Fitting a helical minibinder to FlgB

A surface that mixes methionines and aromatic rings with charged side chains and exposed backbone poses an awkward problem: a binder has to cover the greasy parts without leaving polar groups buried and unpaired. Here that surface belonged to the flagellar basal body rod protein FlgB from Parvularculaceae, and the binder was a helical protein of 75 residues.

Target sequence: MFTDLKILHTASLLARHSVQRHSLVAENIANADTPGYKAKDLEPFAEAFAKSERAQMDARASGFAQQAFHAQKIETGGIASPDGNTVSLEDQMTRSTASVRDHETALTVYSKALAMMRATLGNRG

Starting binder sequence: SNMLQIRAIVALMILMPPKELKEASAKIDEIIEKYKGGSASAMLDEIFKLLEEYAKTNPDMQVVIEDYKKEAAAQ

Predicted complex (target, then binder):
Amino acid sequence: MFTDLKILHTASLLARHSVQRHSLVAENIANADTPGYKAKDLEPFAEAFAKSERAQMDARASGFAQQAFHAQKIETGGIASPDGNTVSLEDQMTRSTASVRDHETALTVYSKALAMMRATLGNRG
Amino acid sequence: SNMLQIRAIVALMILMPPKELKEASAKIDEIIEKYKGGSASAMLDEIFKLLEEYAKTNPDMQVVIEDYKKEAAAQ
């Protein structure tokens, strides 16, 4: 029961991450002409997730409580224009494509999780 | 348990590069259909073995596989 909720919760975290990432890309593009604006993105979900999984493994081995998943907001680190703005529209197009792929990944993971859970309930164990 | 194994499979799918995940997703659909009305544990074992092949060059997936095997042995 609780494992079922954790499975679906994990998939939903990826979906929320991809939406938030896409929103940051849109904000960056809207500020492409704003002096001093620093382009932002989210820590890639797979990297944050891998760190969370390793931390959970270490916590179980040492008896510490599991830590909650968290993907950090980061500056993209692009080359600043003379006015201090780091937004590159070409880079934002690439990041937009990546956020769409993250969302598709989230949908695939969620769909397959549900399919496996349904098959397990419908099949003999 | 089957739910523990599904959790591991989901974690592995999240860690896969998108191109590999798309390939694996199609194969997972085939495995699910193959085992319709059959053994759930056999279905999940076959899916897990599929993902183990993708994990051979992916250290993050290997960590998940090791953790699952330890948890499964402790249960």
């Amino acid at each position: 029961m609780f494992t079922d909720l954790k499975i679906l919760h994990t998939a939903s975290l990826l979906a929320r991450h991809s939406v938030q990432r896409h929103s940051l890309v849109a904000e960056n593009i809207a500020n492409a002409d704003t002096p001093g604006y620093k382009a932002k993105d989210l820590e890639p979900f797979a990297e944050a997730f891998a760190k969370s999984e390793r931390a959970q493994m270490d916590a179980r081995a040492s008896g510490f409580a599991q830590q909650a998943f968290h993907a950090q907001k980061i500056e993209t680190g692009g080359i600043a224009s003379p006015d201090g703005n780091t937004v590159s529209l070409e880079d934002q197009m690439t990041r937009s494509t990546a956020s769409v792929r993250d969302h598709e990944t989230a949908l695939t993971v969620y769909s397959k999780a549900l399919a496996m859970m349904r098959a397990t309930l419908g099949n003999r164990g | 348990s089957n739910m523990l194994q599904i959790r591991a499979i989901v974690a592995l799918m999240i860690l896969m590069p998108p191109k590999e995940l798309k390939e694996a997703s199609a194969k997972i659909d085939e495995i699910i259909e193959k085992y319709k009305g059959g053994s759930a544990s056999a279905m999940l074992d076959e899916i897990f073995k599929l993902l183990e092949e993708y994990a051979k060059t992916n250290p993050d997936m290997q960590v998940v596989i090791e953790d699952y095997k330890k948890e499964a042995a402790a249960q």

All structures and binding changes came from a computational model, and none was measured. Each candidate carried mutations in the binder and was compared with its parent, the best design up to that point.

The first candidate combined p.Asp67Asn and p.Lys70Glu in helix 4. Asp67 had rested against target Met57 and formed a salt bridge with Arg60, while Lys70 had no consistent partner. Swapping in the pair gave a stronger predicted binder, which became the parent. Asn67 kept the methionine contact and hydrogen-bonded to target Glu53 and Arg60, and Glu70 lay against that arginine. An amide can donate hydrogen bonds where a carboxylate cannot, and glutamate suits a neighbouring arginine, so either mutation could have helped.

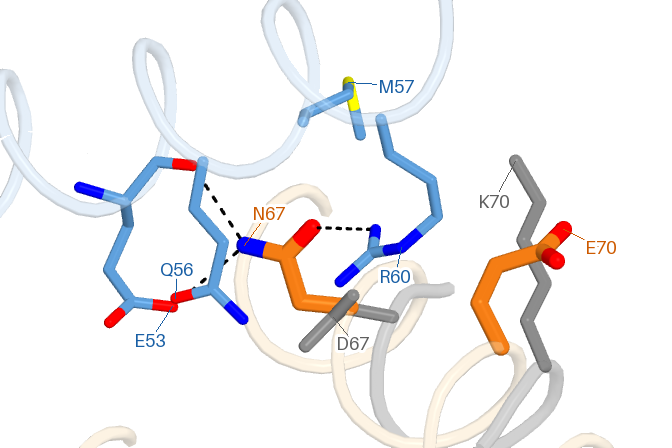
The p.Asp67Asn and p.Lys70Glu mutations, with old side chains gray, new ones orange, and target Glu53, Gln56, Met57 and Arg60 blue. Only one of the repeated predictions is pictured each time, with dashes for its possible hydrogen bonds; only those that persist from model to model count as bonds in the text.

Next, p.Ala11Arg replaced a helix 1 alanine that touched target Phe49. The sequence containing it was predicted to bind more tightly and was carried forward. Arg11 still lay on the ring, but also hydrogen-bonded to target Thr10 and formed a salt bridge with Glu53. Its aliphatic stem probably preserved the packing while its charged tip reached partners unavailable to alanine.

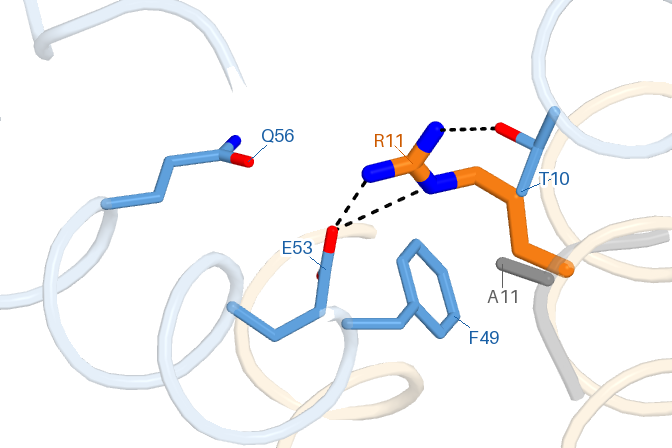
The p.Ala11Arg mutation beside target Thr10, Phe49, Glu53 and Gln56.

The pair p.Val10Phe and p.Leu44Tyr changed a valine lying against target Val109 and Ala113 and a leucine against target Met116. This variant's predicted affinity fell sharply. Both rings reached Met116, and Tyr44 hydrogen-bonded to its backbone and to target Thr120, but binder Asn2, Met3 and Ile6 each lost a contact. The added bulk may have levered the start of helix 1 away.

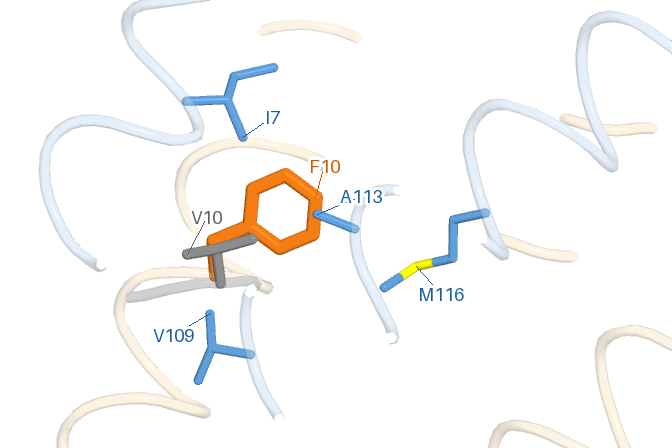
The p.Val10Phe mutation among target Ile7, Val109, Ala113 and Met116.

Then came p.Ser25Ala with p.Val63Ala. Ser25 had only grazed target Thr108 and Lys112, whereas Val63 nestled against target Glu53, Arg54 and Met57. Relative to the parent, modelled binding deteriorated. Ala25 settled against Lys112, but Ala63 had no lasting contact with FlgB. Lost valine packing was the likelier cause, though the two mutations were not separated.

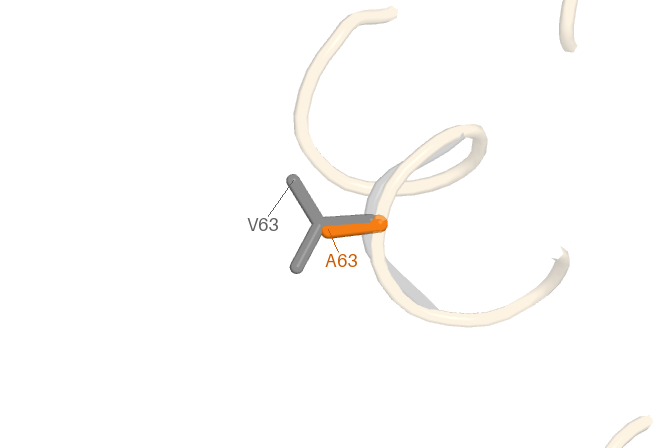
The p.Val63Ala mutation, with the parent binder superimposed on the new pose.

In helix 3, p.Ile47Lys replaced an isoleucine that leaned on target Met116. The swap left a much weaker predicted binder. Lys47 only brushed the methionine, and binder Met13 and Leu21 lost contact with target Val109 and Thr108, respectively. A charge was presumably costly in this nonpolar setting and may also have disturbed the packing of the binder's own helices.

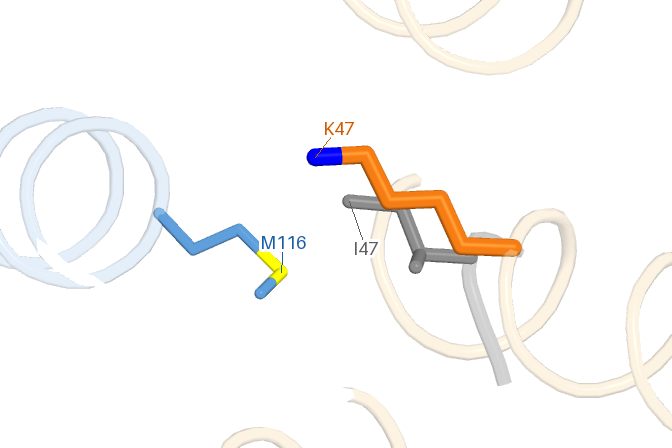
The p.Ile47Lys mutation next to target Met116.

Another candidate carried p.Ile6Trp and p.Ile32Trp. Ile6 had fitted among target Ile7, Met116 and Met117, and Ile32 had covered target Ala115. This sequence was predicted to bind far more loosely. The model could not place the binder reliably, so there were no new contacts to interpret, and crowding by the indoles remained only a guess.

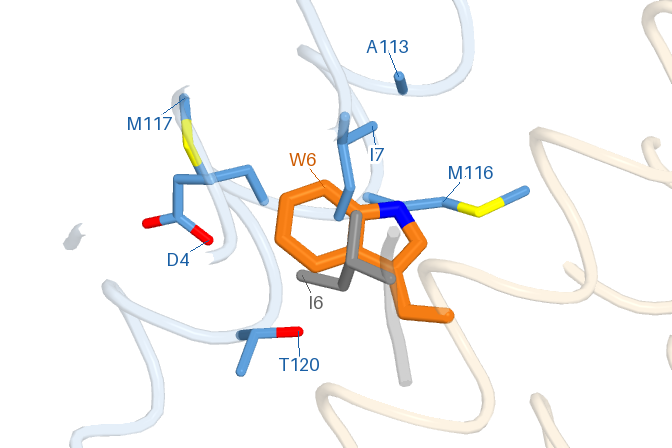
The p.Ile6Trp mutation with target Ile7, Ala113, Met116 and Met117.

The mutations p.Leu15Val and p.Ala40Val came together. Leu15 had touched target Ala46 and Phe49, while Ala40 sat on target Thr120 and made a backbone hydrogen bond with Arg124. The variant's computed affinity decreased. Val15 met target Phe49 and Ala50, and Val40 kept Thr120, but the backbone bonds from binder positions 35, 37, 38 and 40 to target Asn123 and Arg124 disappeared. A branched residue at 40 may have displaced the target's tail.

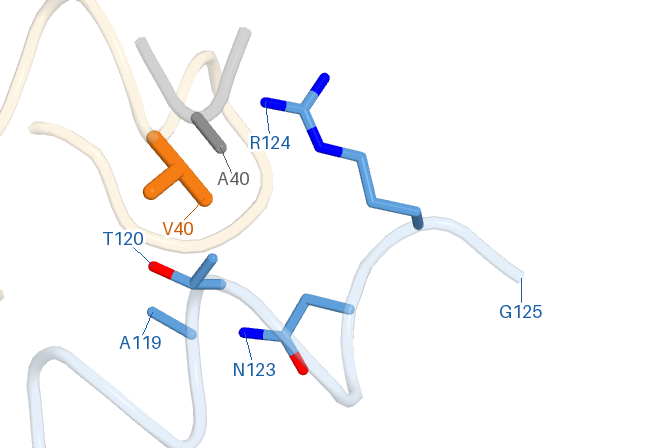
The p.Ala40Val mutation near target Thr120, Asn123, Arg124 and Gly125.

With p.Arg11Leu and p.Val63Tyr, the residues exchanged were the arginine linking target Thr10, Phe49 and Glu53 and the valine against target Glu53, Arg54 and Met57. Compared with the parent, predicted binding deteriorated greatly. Leu11 retained only Phe49, Tyr63 found no stable partner, and binder Ile14 and Leu15 came off Phe49. Binder Arg7 picked up a salt bridge to Glu53, apparently too little to offset these losses.

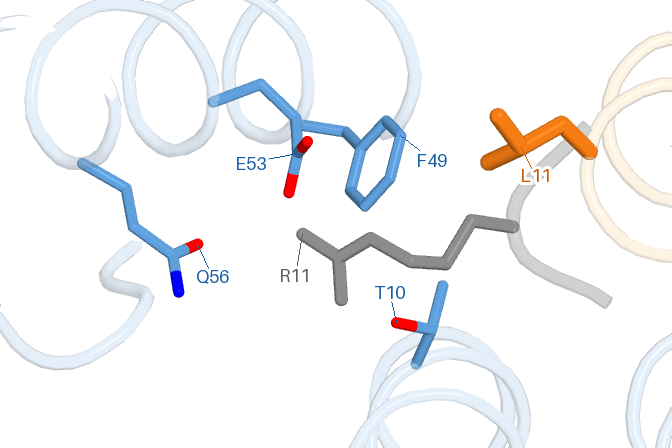
The p.Arg11Leu mutation beside target Thr10, Phe49, Glu53 and Gln56.

Two phenylalanines entered as p.Lys36Phe and p.Glu71Phe. Lys36 had skimmed target Asn123, and Glu71 had hydrogen-bonded to target Gln56. Swapping them in left an about equally good predicted binder, and the parent was kept. Neither ring engaged FlgB consistently. The Glu71 hydrogen bond therefore seemed to be worth little, as is common where water can substitute.

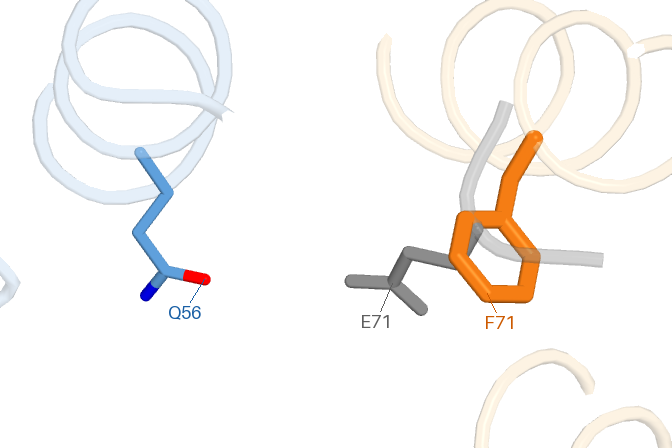
The p.Glu71Phe mutation and target Gln56.

The next candidate joined p.Ile6Tyr, at the isoleucine among target Ile7, Met116 and Met117, with p.Val63Tyr, at the valine on target Glu53, Arg54 and Met57. The sequence bound much more loosely in the model. Tyr6 kept those neighbours and hydrogen-bonded to the backbone of target Ala113, and Tyr63 touched Arg54 and Met57. However, binder Val10 lost target Val109 and Ala113, suggesting that accommodating the rings spoiled the surrounding fit.

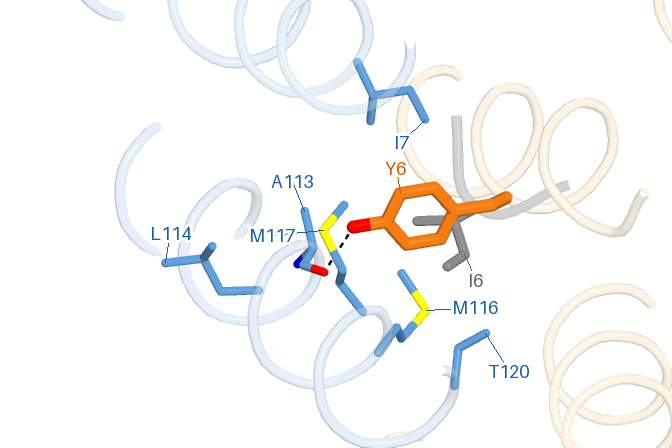
The p.Ile6Tyr mutation among target Ile7, Ala113, Met116 and Met117.

Within helix 1, p.Met3Val accompanied p.Ile14Leu. Met3 had touched target Ile7 and Thr120, and Ile14 had sat among target Thr10, Ala11, Phe45, Phe49 and Val109. This variant's predicted affinity increased, and it became the parent. Val3 lay against target Thr3 and Ile7, while binder Leu14 kept all the isoleucine's partners except Ala11. Binder Arg7 and Val10 gained contacts with target Thr10, although other contacts lapsed. The helix may have seated more comfortably, but neither mutation could be credited alone.

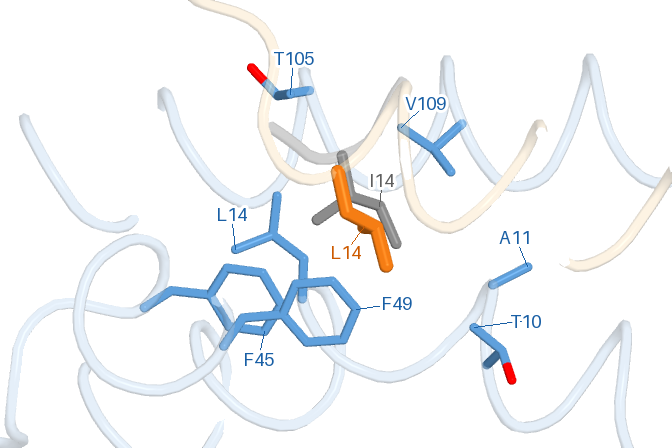
The binder's p.Ile14Leu mutation among target Thr10, Ala11, Phe45, Phe49 and Val109.

On this parent, p.Ser25Ala and p.Val63Ala recurred. Ser25 now rested on target Lys112, and Val63 still met target Glu53, Arg54 and Met57. Predicted binding deteriorated relative to the parent. Ala25 preserved the lysine contact, whereas Ala63 scarcely reached Met57, again suggesting that a methyl group was too short at position 63.

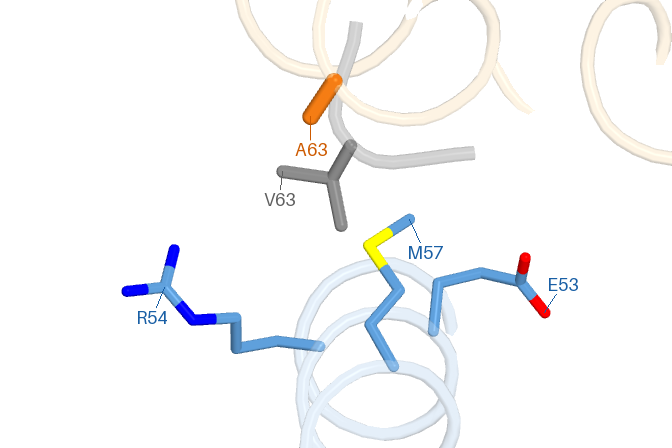
The p.Val63Ala mutation facing target Glu53, Arg54 and Met57.

The pair p.Met43Tyr and p.Asn67Arg replaced a methionine on target Ala119 and an asparagine that hydrogen-bonded to target Glu53 and touched Gln56 and Met57. The exchange produced a weaker predicted binder. Tyr43 added hydrogen bonds to target Met116 and Thr120. Arg67 formed a salt bridge with Glu53 but also approached target Arg60, so charge repulsion, or the cost of fitting the tyrosine, may have outweighed the new bonds.

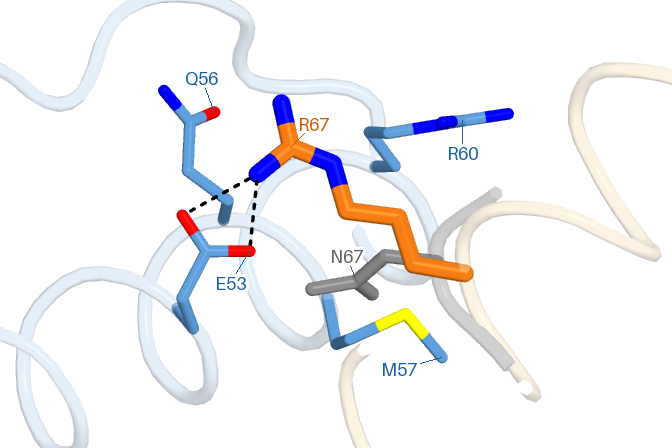
The p.Asn67Arg mutation with target Glu53, Gln56, Met57 and Arg60.

In the candidate bearing p.Asn2Ser and p.Val64Lys, the original residues had contacted target Thr120 and Glu53, respectively. This sequence was predicted to bind far more loosely. Both contacts became marginal, Lys64 made no salt bridge with the glutamate, and binder Val3, Arg7 and Leu15 each lost an interaction. The contacts did not fully explain so large a drop.

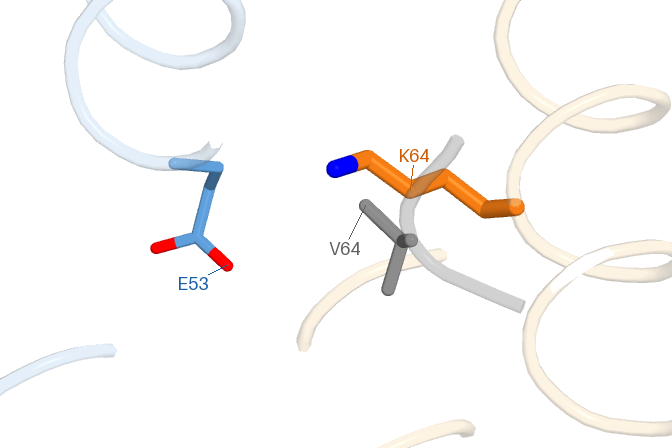
The p.Val64Lys mutation near target Glu53.

Next were p.Gly37Ile and p.Leu44Thr. The loop glycine had made a backbone hydrogen bond to target Asn123, and the leucine had touched target Met116. The variant's predicted affinity was roughly maintained, and the parent stayed. Neither new residue held a contact with FlgB, but binder Met43 now reached Met116, perhaps compensating for the leucine.

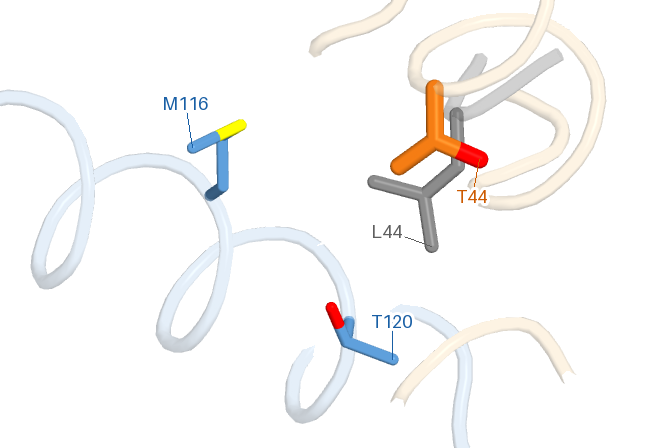
The p.Leu44Thr mutation with target Met116 and Thr120.

The combination of p.Ile47Leu and p.Val63Pro altered the isoleucine on target Met116 and the valine on target Glu53, Arg54 and Met57. Against the parent, computed binding worsened. Leu47 still touched Met116, but Pro63 retained only Arg54. Proline lacks a backbone amide hydrogen and may have distorted helix 4 as well as covering less of the target.

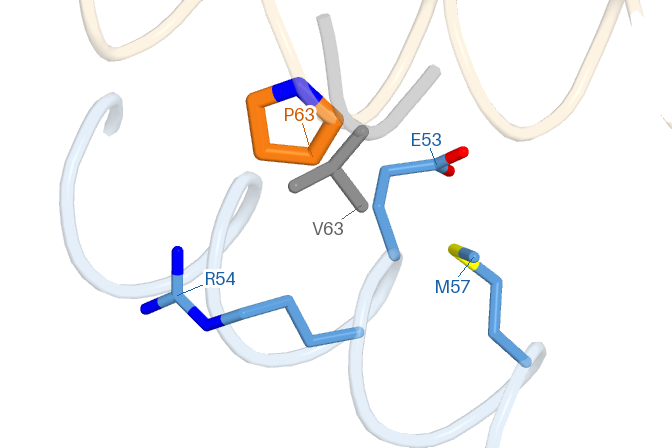
The p.Val63Pro mutation facing target Glu53, Arg54 and Met57.

The same p.Ile47Leu mutation, beside target Met116, was then paired with p.Leu15Val, where the leucine lay on target Phe49 and Ala50. Swapping these in left a predicted binder about as good as the parent, which was retained. Leu47 kept Met116, and Val15 touched target Ala46 and Phe49. Their tolerance here pointed to Pro63 and Val40 as the liabilities in the earlier pairings, although neither was tested alone.

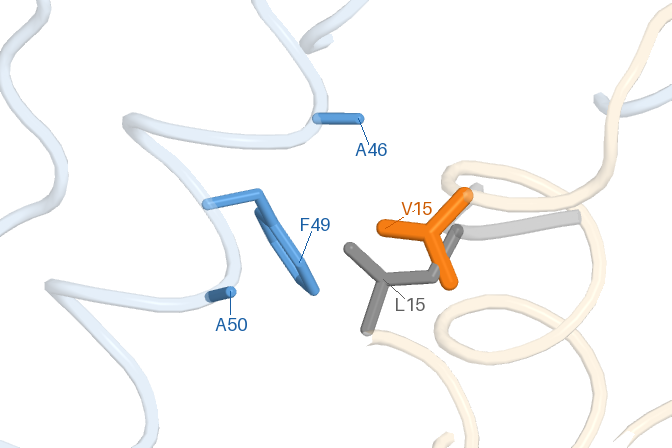
The p.Leu15Val mutation beside target Ala46, Phe49 and Ala50.

The best design overall thus carried p.Met3Val, p.Ala11Arg, p.Ile14Leu, p.Asp67Asn and p.Lys70Glu. It was predicted to bind far better than the starting sequence, with a confidently modelled interface.

Final binder sequence: SNVLQIRAIVRLMLLMPPKELKEASAKIDEIIEKYKGGSASAMLDEIFKLLEEYAKTNPDMQVVIENYKEEAAAQ

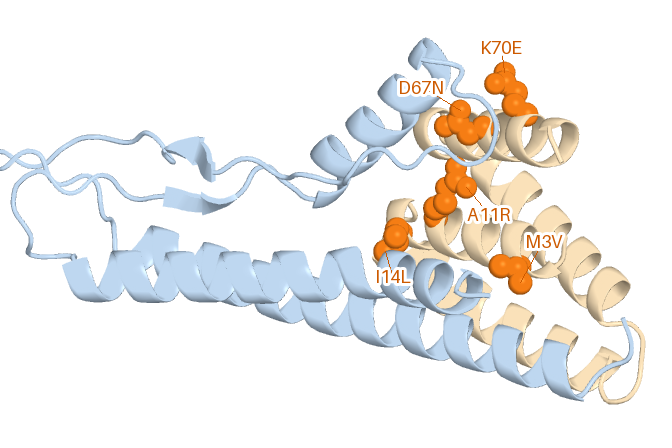
The final complex, with FlgB pale blue, the binder pale orange, and side chains that differ from the start as orange spheres.

Taken together, the predictions favored moderately sized aliphatic side chains over the nonpolar face of FlgB. Binder Val3, Ile6, Val10 and Leu14 formed a ridge against target Ile7, Phe45, Phe49, Ala113 and Met116. Binder position 15 accepted leucine or valine, and position 47 accepted isoleucine or leucine but not lysine. Around target Glu53, the preferred arrangement was arginine at binder position 11, the one gain traced to a single mutation, with Asn67 and Glu70 nearby and valines at 63 and 64. Alanine at binder position 40 appeared to leave room for backbone pairing with the target's tail, while positions 36, 37 and 71 tolerated the changes tried.

On evidence mostly from paired mutations, the predictions argued against aromatic bulk at binder positions 6, 10 and 63, alanine or proline at 63, branching at 40, and positive charge at 47, 64 or 67. They favored compact nonpolar packing, with polar groups added where they could reach a partner without disturbing that fit.